# Redesigning a minibinder against a Pseudomonas DUF2750 protein

A tryptophan near the C terminus marked the site on the target, a DUF2750 domain-containing protein from Pseudomonas. The starting design, a 94-residue minibinder, met that ring with its third helix, while its second helix and two strands covered the neighbouring surface. Every structure and binding outcome here was computed, and none came from an assay.

Target sequence: MSRDDRLDYFLHKVSDFEEVWGLHDNGWATSGFADGEAVPFWPEAALAMSCATAEWSGYEARSIPLGDFLVKWLPGMQADRRVCQVFPVPQCQGLVMTADDLARALWQVMD

Starting binder: NREEEEEKILEKFREVKRLIEENMSGNSPIDESKLAGLVREVRRPYRNGRISRKTLKEALSILREIIEIIIESGGEGSWYLEFKDNKIFFRRRN

Modelled complex:
């Protein structure tokens, strides 16, 4: 599955189920990917758990309601200049997007 | 009564926008949790066939306007993201 296919899957799954998944263990997981700190997000709990290895060992999948994601997370991340790492898998880093770009994409699919 | 439910939803979104615009002229923190709930409040009745797609689009457009107002005003909300020890925490102001 290409990066564009994973982004499309993420957007539609998040819109349909109205939740985004992250990894959590007394705080939300971050990634040192790219030049800035990225925050990883997944469309499903099982997909997040597939990445709960190595430095993320002991993390659990936890959902973020879509409303919270759109109103609190993405605006806050954009203000702090943190990027989104969308739908990583153990063998691929996923797509890196600004918080504003991800928000725009989500608003478009919720139409 | 579909038209009545649609007008109640739109009126609620418009009132929230007015309250946010009033708060931006004061120093009070904005409670983003109330805004976050609006997404489900309009999408649930739409998915259940109780309101039209036109009403959904209008309500979501109002919500996007509210978010843009908050961002353009400098983003002072009741919550912020704190980065510490390679983790992100969702913290309440105050």
């Amino acid at each position: 599955m290409s990066r564009d296919d994973r982004l499309d899957y993420f957007l539609h799954k998040v819109s349909d189920f109205e939740e985004v998944w992250g990894l959590h263990d007394n705080g939300w997981a971050t990634s040192g990917f790219a030049d800035g700190e990225a925050v990883p997000f997944w469309p499903e709990a099982a997909l997040a758990m597939s990445c709960a290895t190595a430095e993320w060992s002991g993390y659990e999948a936890r959902s973020i309601p879509l409303g919270d994601f759109l109103v609190k997370w993405l605006p806050g991340m954009q203000a702090d200049r943190r990027v989104c790492q969308v739908f990583p898998v153990p063998q691929c880093q996923g797509l890196v997007m600004t918080a504003d770009d991800l928000a725009r994409a989500l608003w478009q699919v919720m139409d | 009564n579909r038209e009545e439910e649609e007008e109640k939803i739109l009126e609620k979104f418009r009132e929230v926008k007015r309250l946010i615009e009033e708060n931006m002229s004061g120093n009070s923190p904005i409670d983003e949790s109330k805004l976050a709930g609006l997404v489900r409040e309009v999408r649930r009745p739409y998915r259940n066939g109780r309101i039209s797609r036109k009403t959904l689009k209008e309500a979501l457009s109002i919500l996007r306007e509210i978010i843009e107002i908050i961002i353009e005003s400098g983003g002072e909300g009741s919550w912020y993201l704190e980065f510490k020890d390679n983790k992100i925490f969702f913290r309440r102001r105050n």

Each design carried replacements in the binder and was compared with the running best, initially the starting design.

## Design 1: R47K and N86K

Carrying R47K and N86K, the binder formed a predicted interaction that roughly matched the running best. On helix 2, Lys47 kept arginine's salt bridge to target Glu18 and its hydrogen bond to the Asp16 backbone, though not the bond to Ser15. In the loop, the backbone of Lys86 still bonded to target Thr30. Neither replacement was kept.

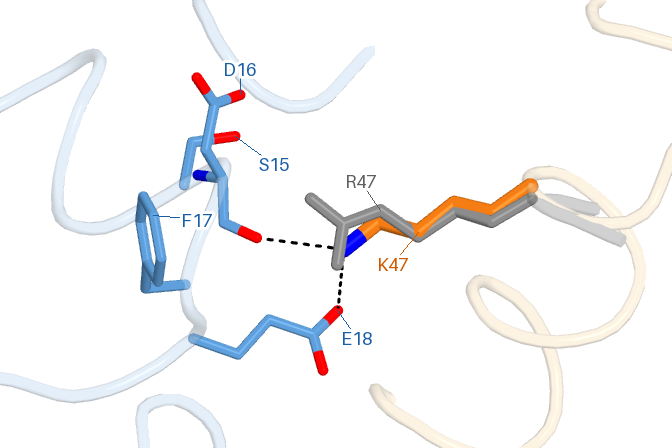
R47K beside target Ser15, Asp16 and Glu18, with the old side chain gray, the new one orange and target residues blue. The close-ups each come from a single predicted structure, whose polar contacts are dashed; the text follows the consensus of the predictions, so the two can differ.

## Design 2: L63V and K87Y

Predicted affinity following L63V and K87Y turned out far lower. Leu63, on helix 3, had rested against target Trp107, and Lys87, on strand 2, had formed a salt bridge with target Asp25. Valine is shorter and tyrosine uncharged, so either could have hurt, but the variant could not be placed reliably enough to tell.

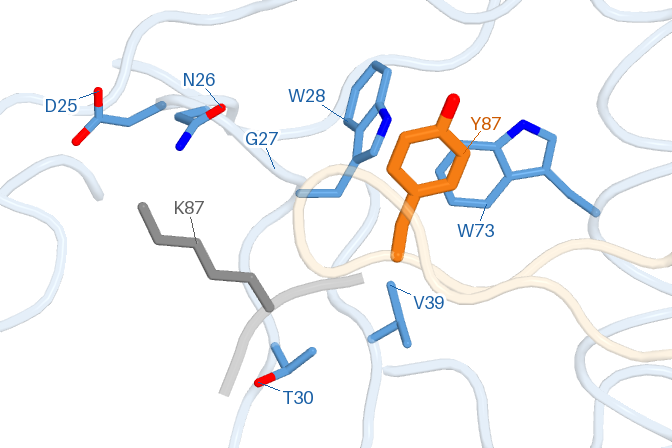
K87Y laid onto the earlier pose, near target Asp25, Asn26 and Gly27.

## Design 3: E32L

The thing to know about E32L was that it weakened the modelled interaction. Leucine lay against target Val71 and Lys72 just as glutamate had, while binder Leu35, further along helix 2, lost touch with Val71. A hydrophobic side chain may have been a poorer neighbour for the lysine's charge.

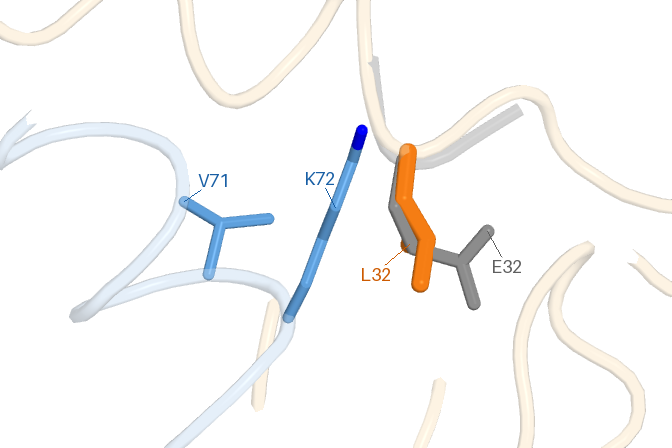
E32L beside target Val71 and Lys72.

## Design 4: W79Q

Relative to the running best, W79Q was predicted to bind about the same. Trp79, on strand 1, had leaned on target Lys72, whereas glutamine found no lasting partner. The ring's contact apparently contributed little, and the starting design remained the running best.

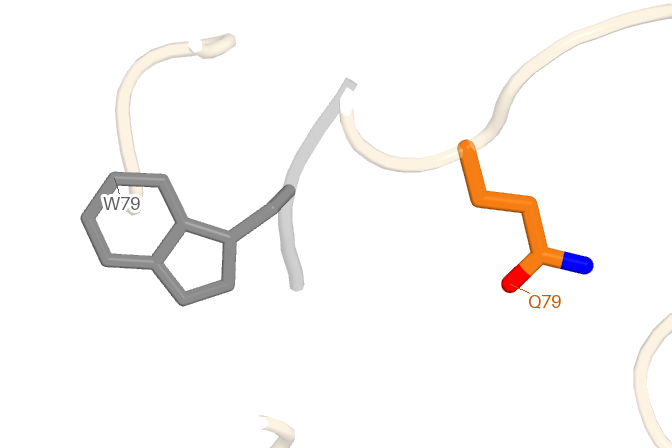
W79Q with the old binder laid onto the new pose and no target residue close enough to draw.

## Design 5: R64N and I67L

With R64N and I67L, the binder's computed interaction was far weaker. Both original helix 3 residues had touched target Trp107, and Ile67 also reached target Val71. Shortening one and moving the branch point of the other may have spoiled the fit around the ring, although no trustworthy pose emerged to show it.

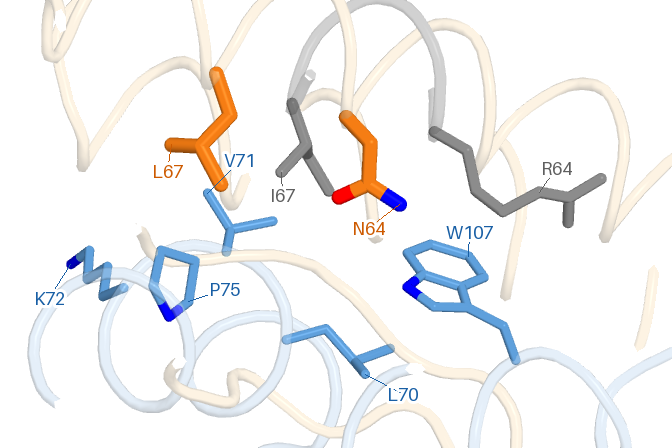
R64N and I67L laid onto the earlier pose, near target Val71, Pro75 and Trp107.

## Design 6: R47F and K87S

Predicted affinity after R47F and K87S fell sharply. Both removed a positive charge facing a target carboxylate: Phe47 only grazed Glu18, and Ser87 no longer held Asp25. The binder shifted, losing the backbone bonds from its Asn86 and Ile88 to target Thr30 and Trp28. The paired replacements left the blame undivided.

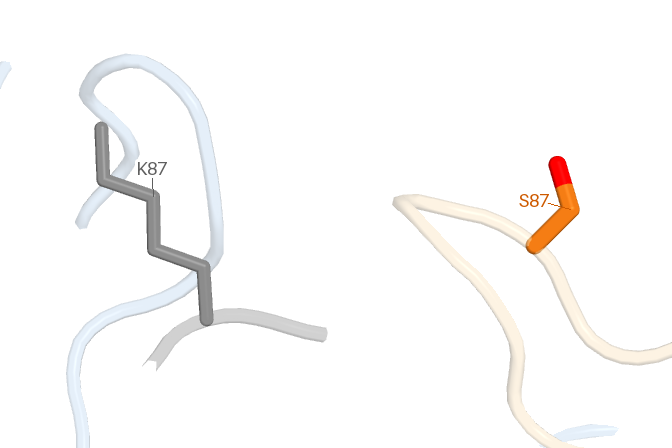
K87S with the old binder laid onto the new pose and no target residue close enough to draw.

## Design 7: E32L and F90Y

Together, E32L and F90Y left the predicted interaction essentially alone. Leu32 again met target Val71 and Lys72, and Tyr90, on strand 2, lay against Lys72 as phenylalanine had. Since E32L alone had done worse, tyrosine may have compensated, though its contacts did not show how. The pair was not carried forward.

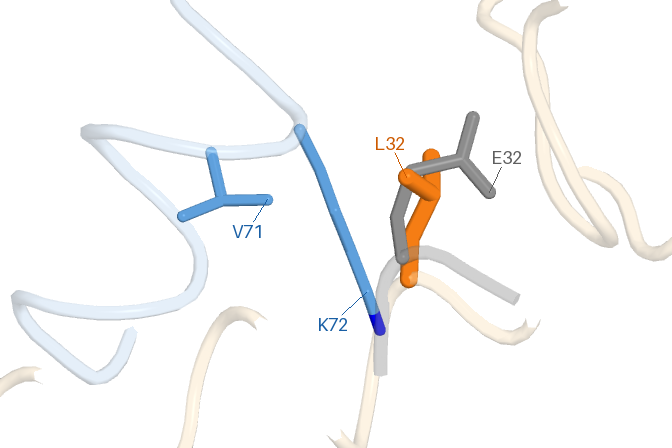
E32L beside target Val71 and Lys72.

## Design 8: R47L

Against the running best, R47L was expected to bind far worse. Leucine merely brushed target Glu18, giving up the salt bridge and the hydrogen bonds to the Ser15 and Asp16 backbone. With lysine tolerated and phenylalanine part of another large loss, this position seemed to need a long, positively charged hydrogen-bond donor.

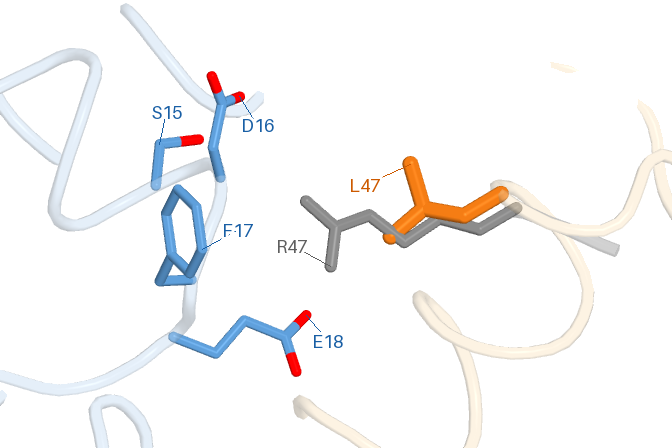
R47L beside target Ser15, Asp16 and Glu18.

## Design 9: R43L

Carrying R43L, the binder formed a much weaker modelled interaction. Arg43, one turn before Arg47, had hydrogen-bonded to target Ser15, paired with Glu18 and touched Met110. Leucine kept only a nonpolar contact with Glu18, probably leaving that carboxylate short of a partner. New contacts elsewhere, including binder Val39 with target Leu66, did not make up the difference.

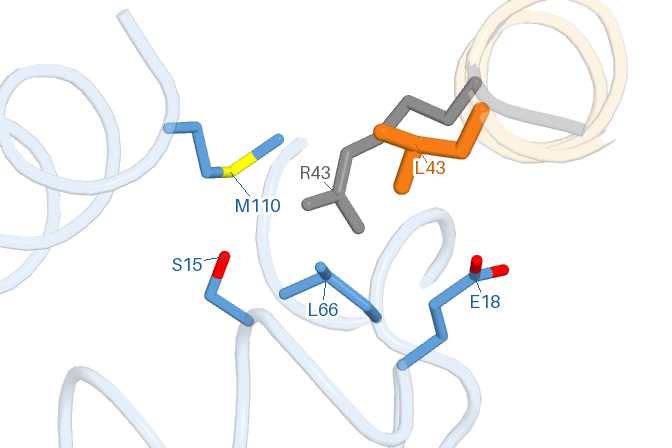
R43L beside target Ser15, Glu18, Leu66 and Met110.

## Design 10: L60W

Computed affinity following L60W turned out much lower. On helix 3, tryptophan kept leucine's contact with target Trp107 and also reached Met110. However, binder Ile67 came away from Trp107, and Arg47 lost its bond to target Ser15. The bulky ring probably disturbed the way its neighbours were seated.

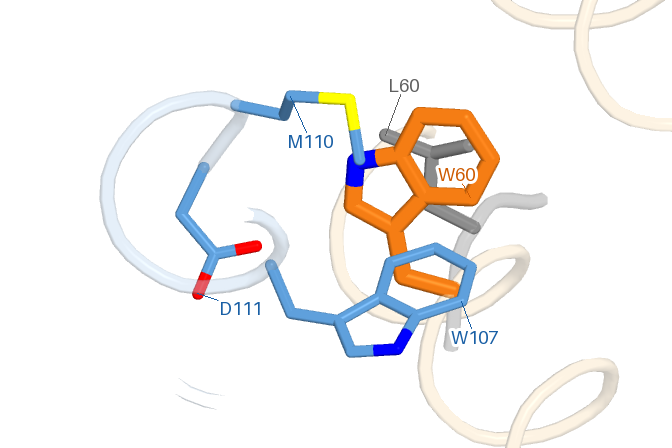
L60W beside target Trp107, Met110 and Asp111.

## Design 11: F83W and N86Y

F83W with N86Y greatly weakened the predicted interaction. Phe83, on strand 1, had sat against target Thr30 and Arg82, but tryptophan made no stable contact. Tyr86 lay against target Lys72 instead of bonding to Thr30, and in the shifted pose binder Lys87 lost Asp25. Either larger side chain might have dislodged the strands.

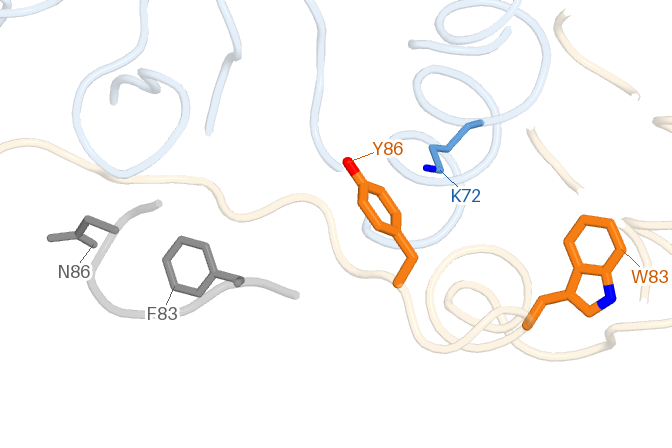
F83W and N86Y with target Lys72, the old binder laid onto the new pose.

## Design 12: I88A

Relative to the running best, I88A was predicted to bind better. Alanine gave up isoleucine's contacts with target Thr30 and Val39 but preserved the backbone hydrogen bond from strand 2 to Trp28. Meanwhile binder Ala36, Leu60 and Leu81 gained contacts with target Val71, Met110 and Trp73, respectively. Removing bulk may have let the surfaces settle closer, and this became the running best.

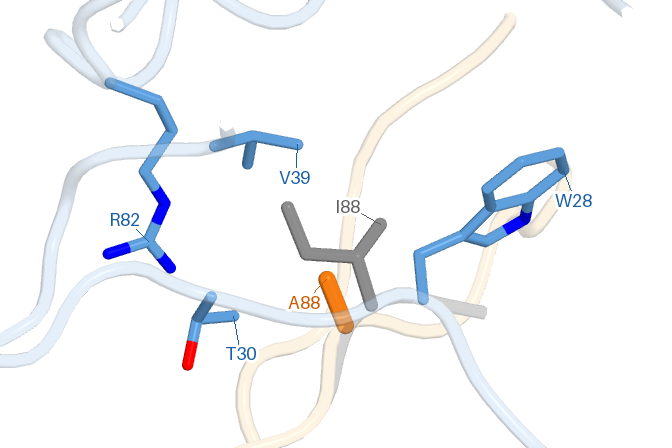
I88A beside target Trp28, Thr30, Val39 and Arg82.

## Design 13: E32Q and I71V

With E32Q and I71V added, the binder formed a stronger predicted interaction. Gln32 stayed against target Lys72 but left the target's Val71. On helix 3, the binder's new Val71 only skimmed target Pro75, which isoleucine had pressed against. These lighter contacts did not explain the gain, and neither replacement could be credited alone. Both joined I88A in the running best.

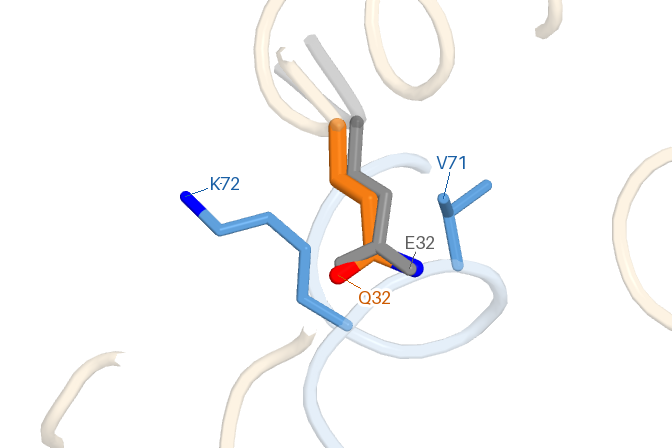
E32Q beside target Val71 and Lys72.

## Design 14: Q32P and I67V

Predicted affinity following Q32P and I67V was lower. Proline scarcely reached target Lys72, where glutamine had rested. Ile67 had spanned target Val71, Pro75 and Trp107, but the shorter valine held only Val71. Lost reach at either position could have accounted for the decline.

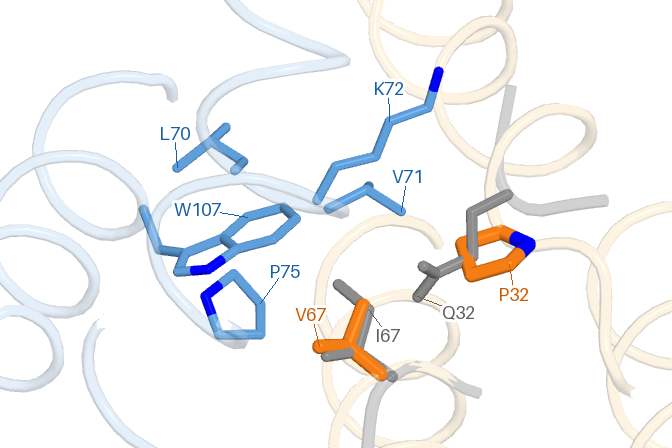
Q32P and I67V near target Val71, Lys72, Pro75 and Trp107.

## Design 15: I70Y

The thing to know about I70Y was that it weakened the computed interaction. Neither residue at this helix 3 position made sustained contact with the target, yet binder Ile67 lost target Pro75. The effect was presumably indirect, perhaps through altered packing within the binder.

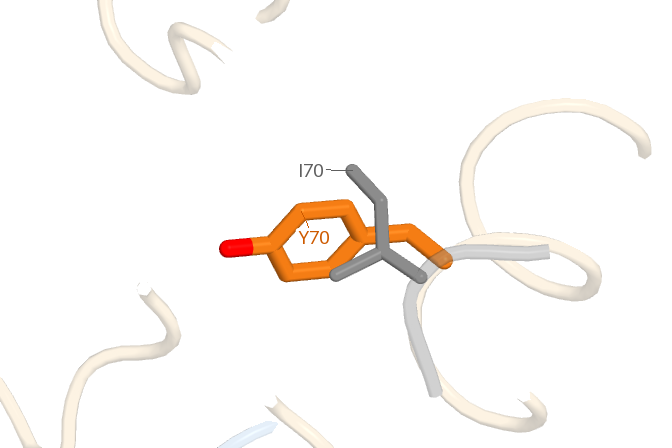
I70Y, with no target residue close enough to draw.

## Design 16: A36L

Compared with the running best, A36L was expected to bind far worse. Ala36, on helix 2, had nestled against target Gly67, Asp68 and Val71. Leucine made only glancing contact with Asp68 and Lys72, and binder Ser33 lost its hydrogen bond to Lys72. A glycine lets helices approach closely, and leucine probably wedged them apart.

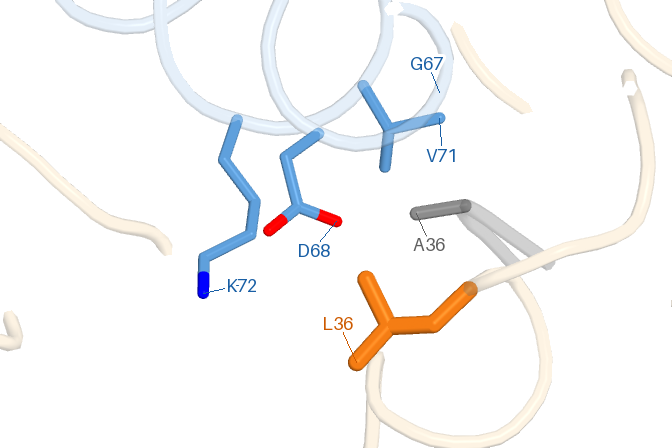
A36L beside target Gly67, Asp68, Val71 and Lys72.

## Design 17: L81I

Carrying L81I, the binder formed a weaker predicted interaction. Both leucine and isoleucine touched target Trp73 and Met77 from strand 1, so the contacts offered no explanation. Branching nearer the backbone may have fitted less comfortably.

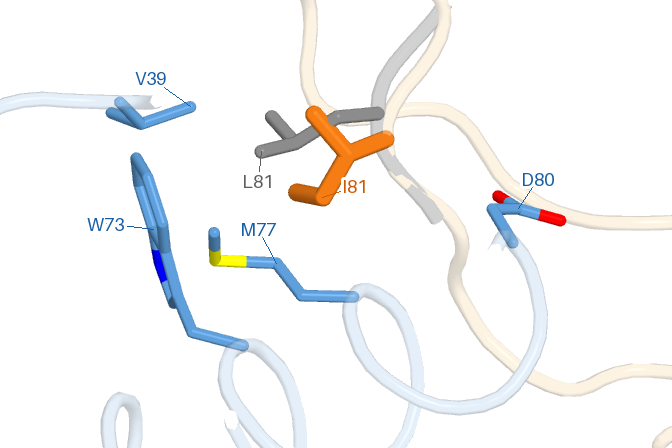
L81I beside target Val39, Trp73, Met77 and Asp80.

## What the predictions favored

The best overall was design 13, carrying E32Q, I71V and I88A. Its interface was modelled with confidence, and it was predicted to bind better than the starting design.

Final binder: NREEEEEKILEKFREVKRLIEENMSGNSPIDQSKLAGLVREVRRPYRNGRISRKTLKEALSILREIIEIIVESGGEGSWYLEFKDNKAFFRRRN

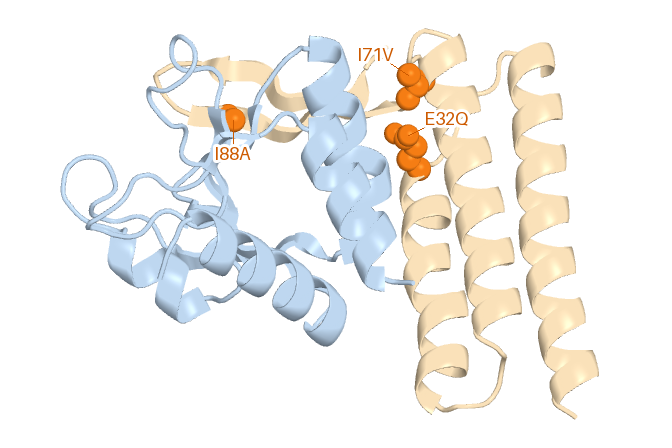
The final complex, with the target pale blue, the binder pale orange and side chains that differ from the start as orange spheres.

The predictions favored long, positive side chains facing target Ser15, Asp16 and Glu18: arginine at binder position 43, and arginine or lysine at 47. Around target Trp107, they favored keeping Leu60, Leu63, Arg64 and Ile67, although only position 60 was tested alone. Alanine was preferred at 36, against the target's Gly67 helix, and at 88, where the backbone bonded to target Trp28.

The best design also kept binder Leu81 against target Trp73 and Met77, Phe83 against Thr30 and Arg82, and Lys87 paired with Asp25. Gln32 and the binder's Val71 were favored as a pair, while Trp79 appeared dispensable. The changes to avoid, by these predictions, were hydrophobic replacements at 43 and 47, extra bulk at 36, 60 and 70, and isoleucine at 81.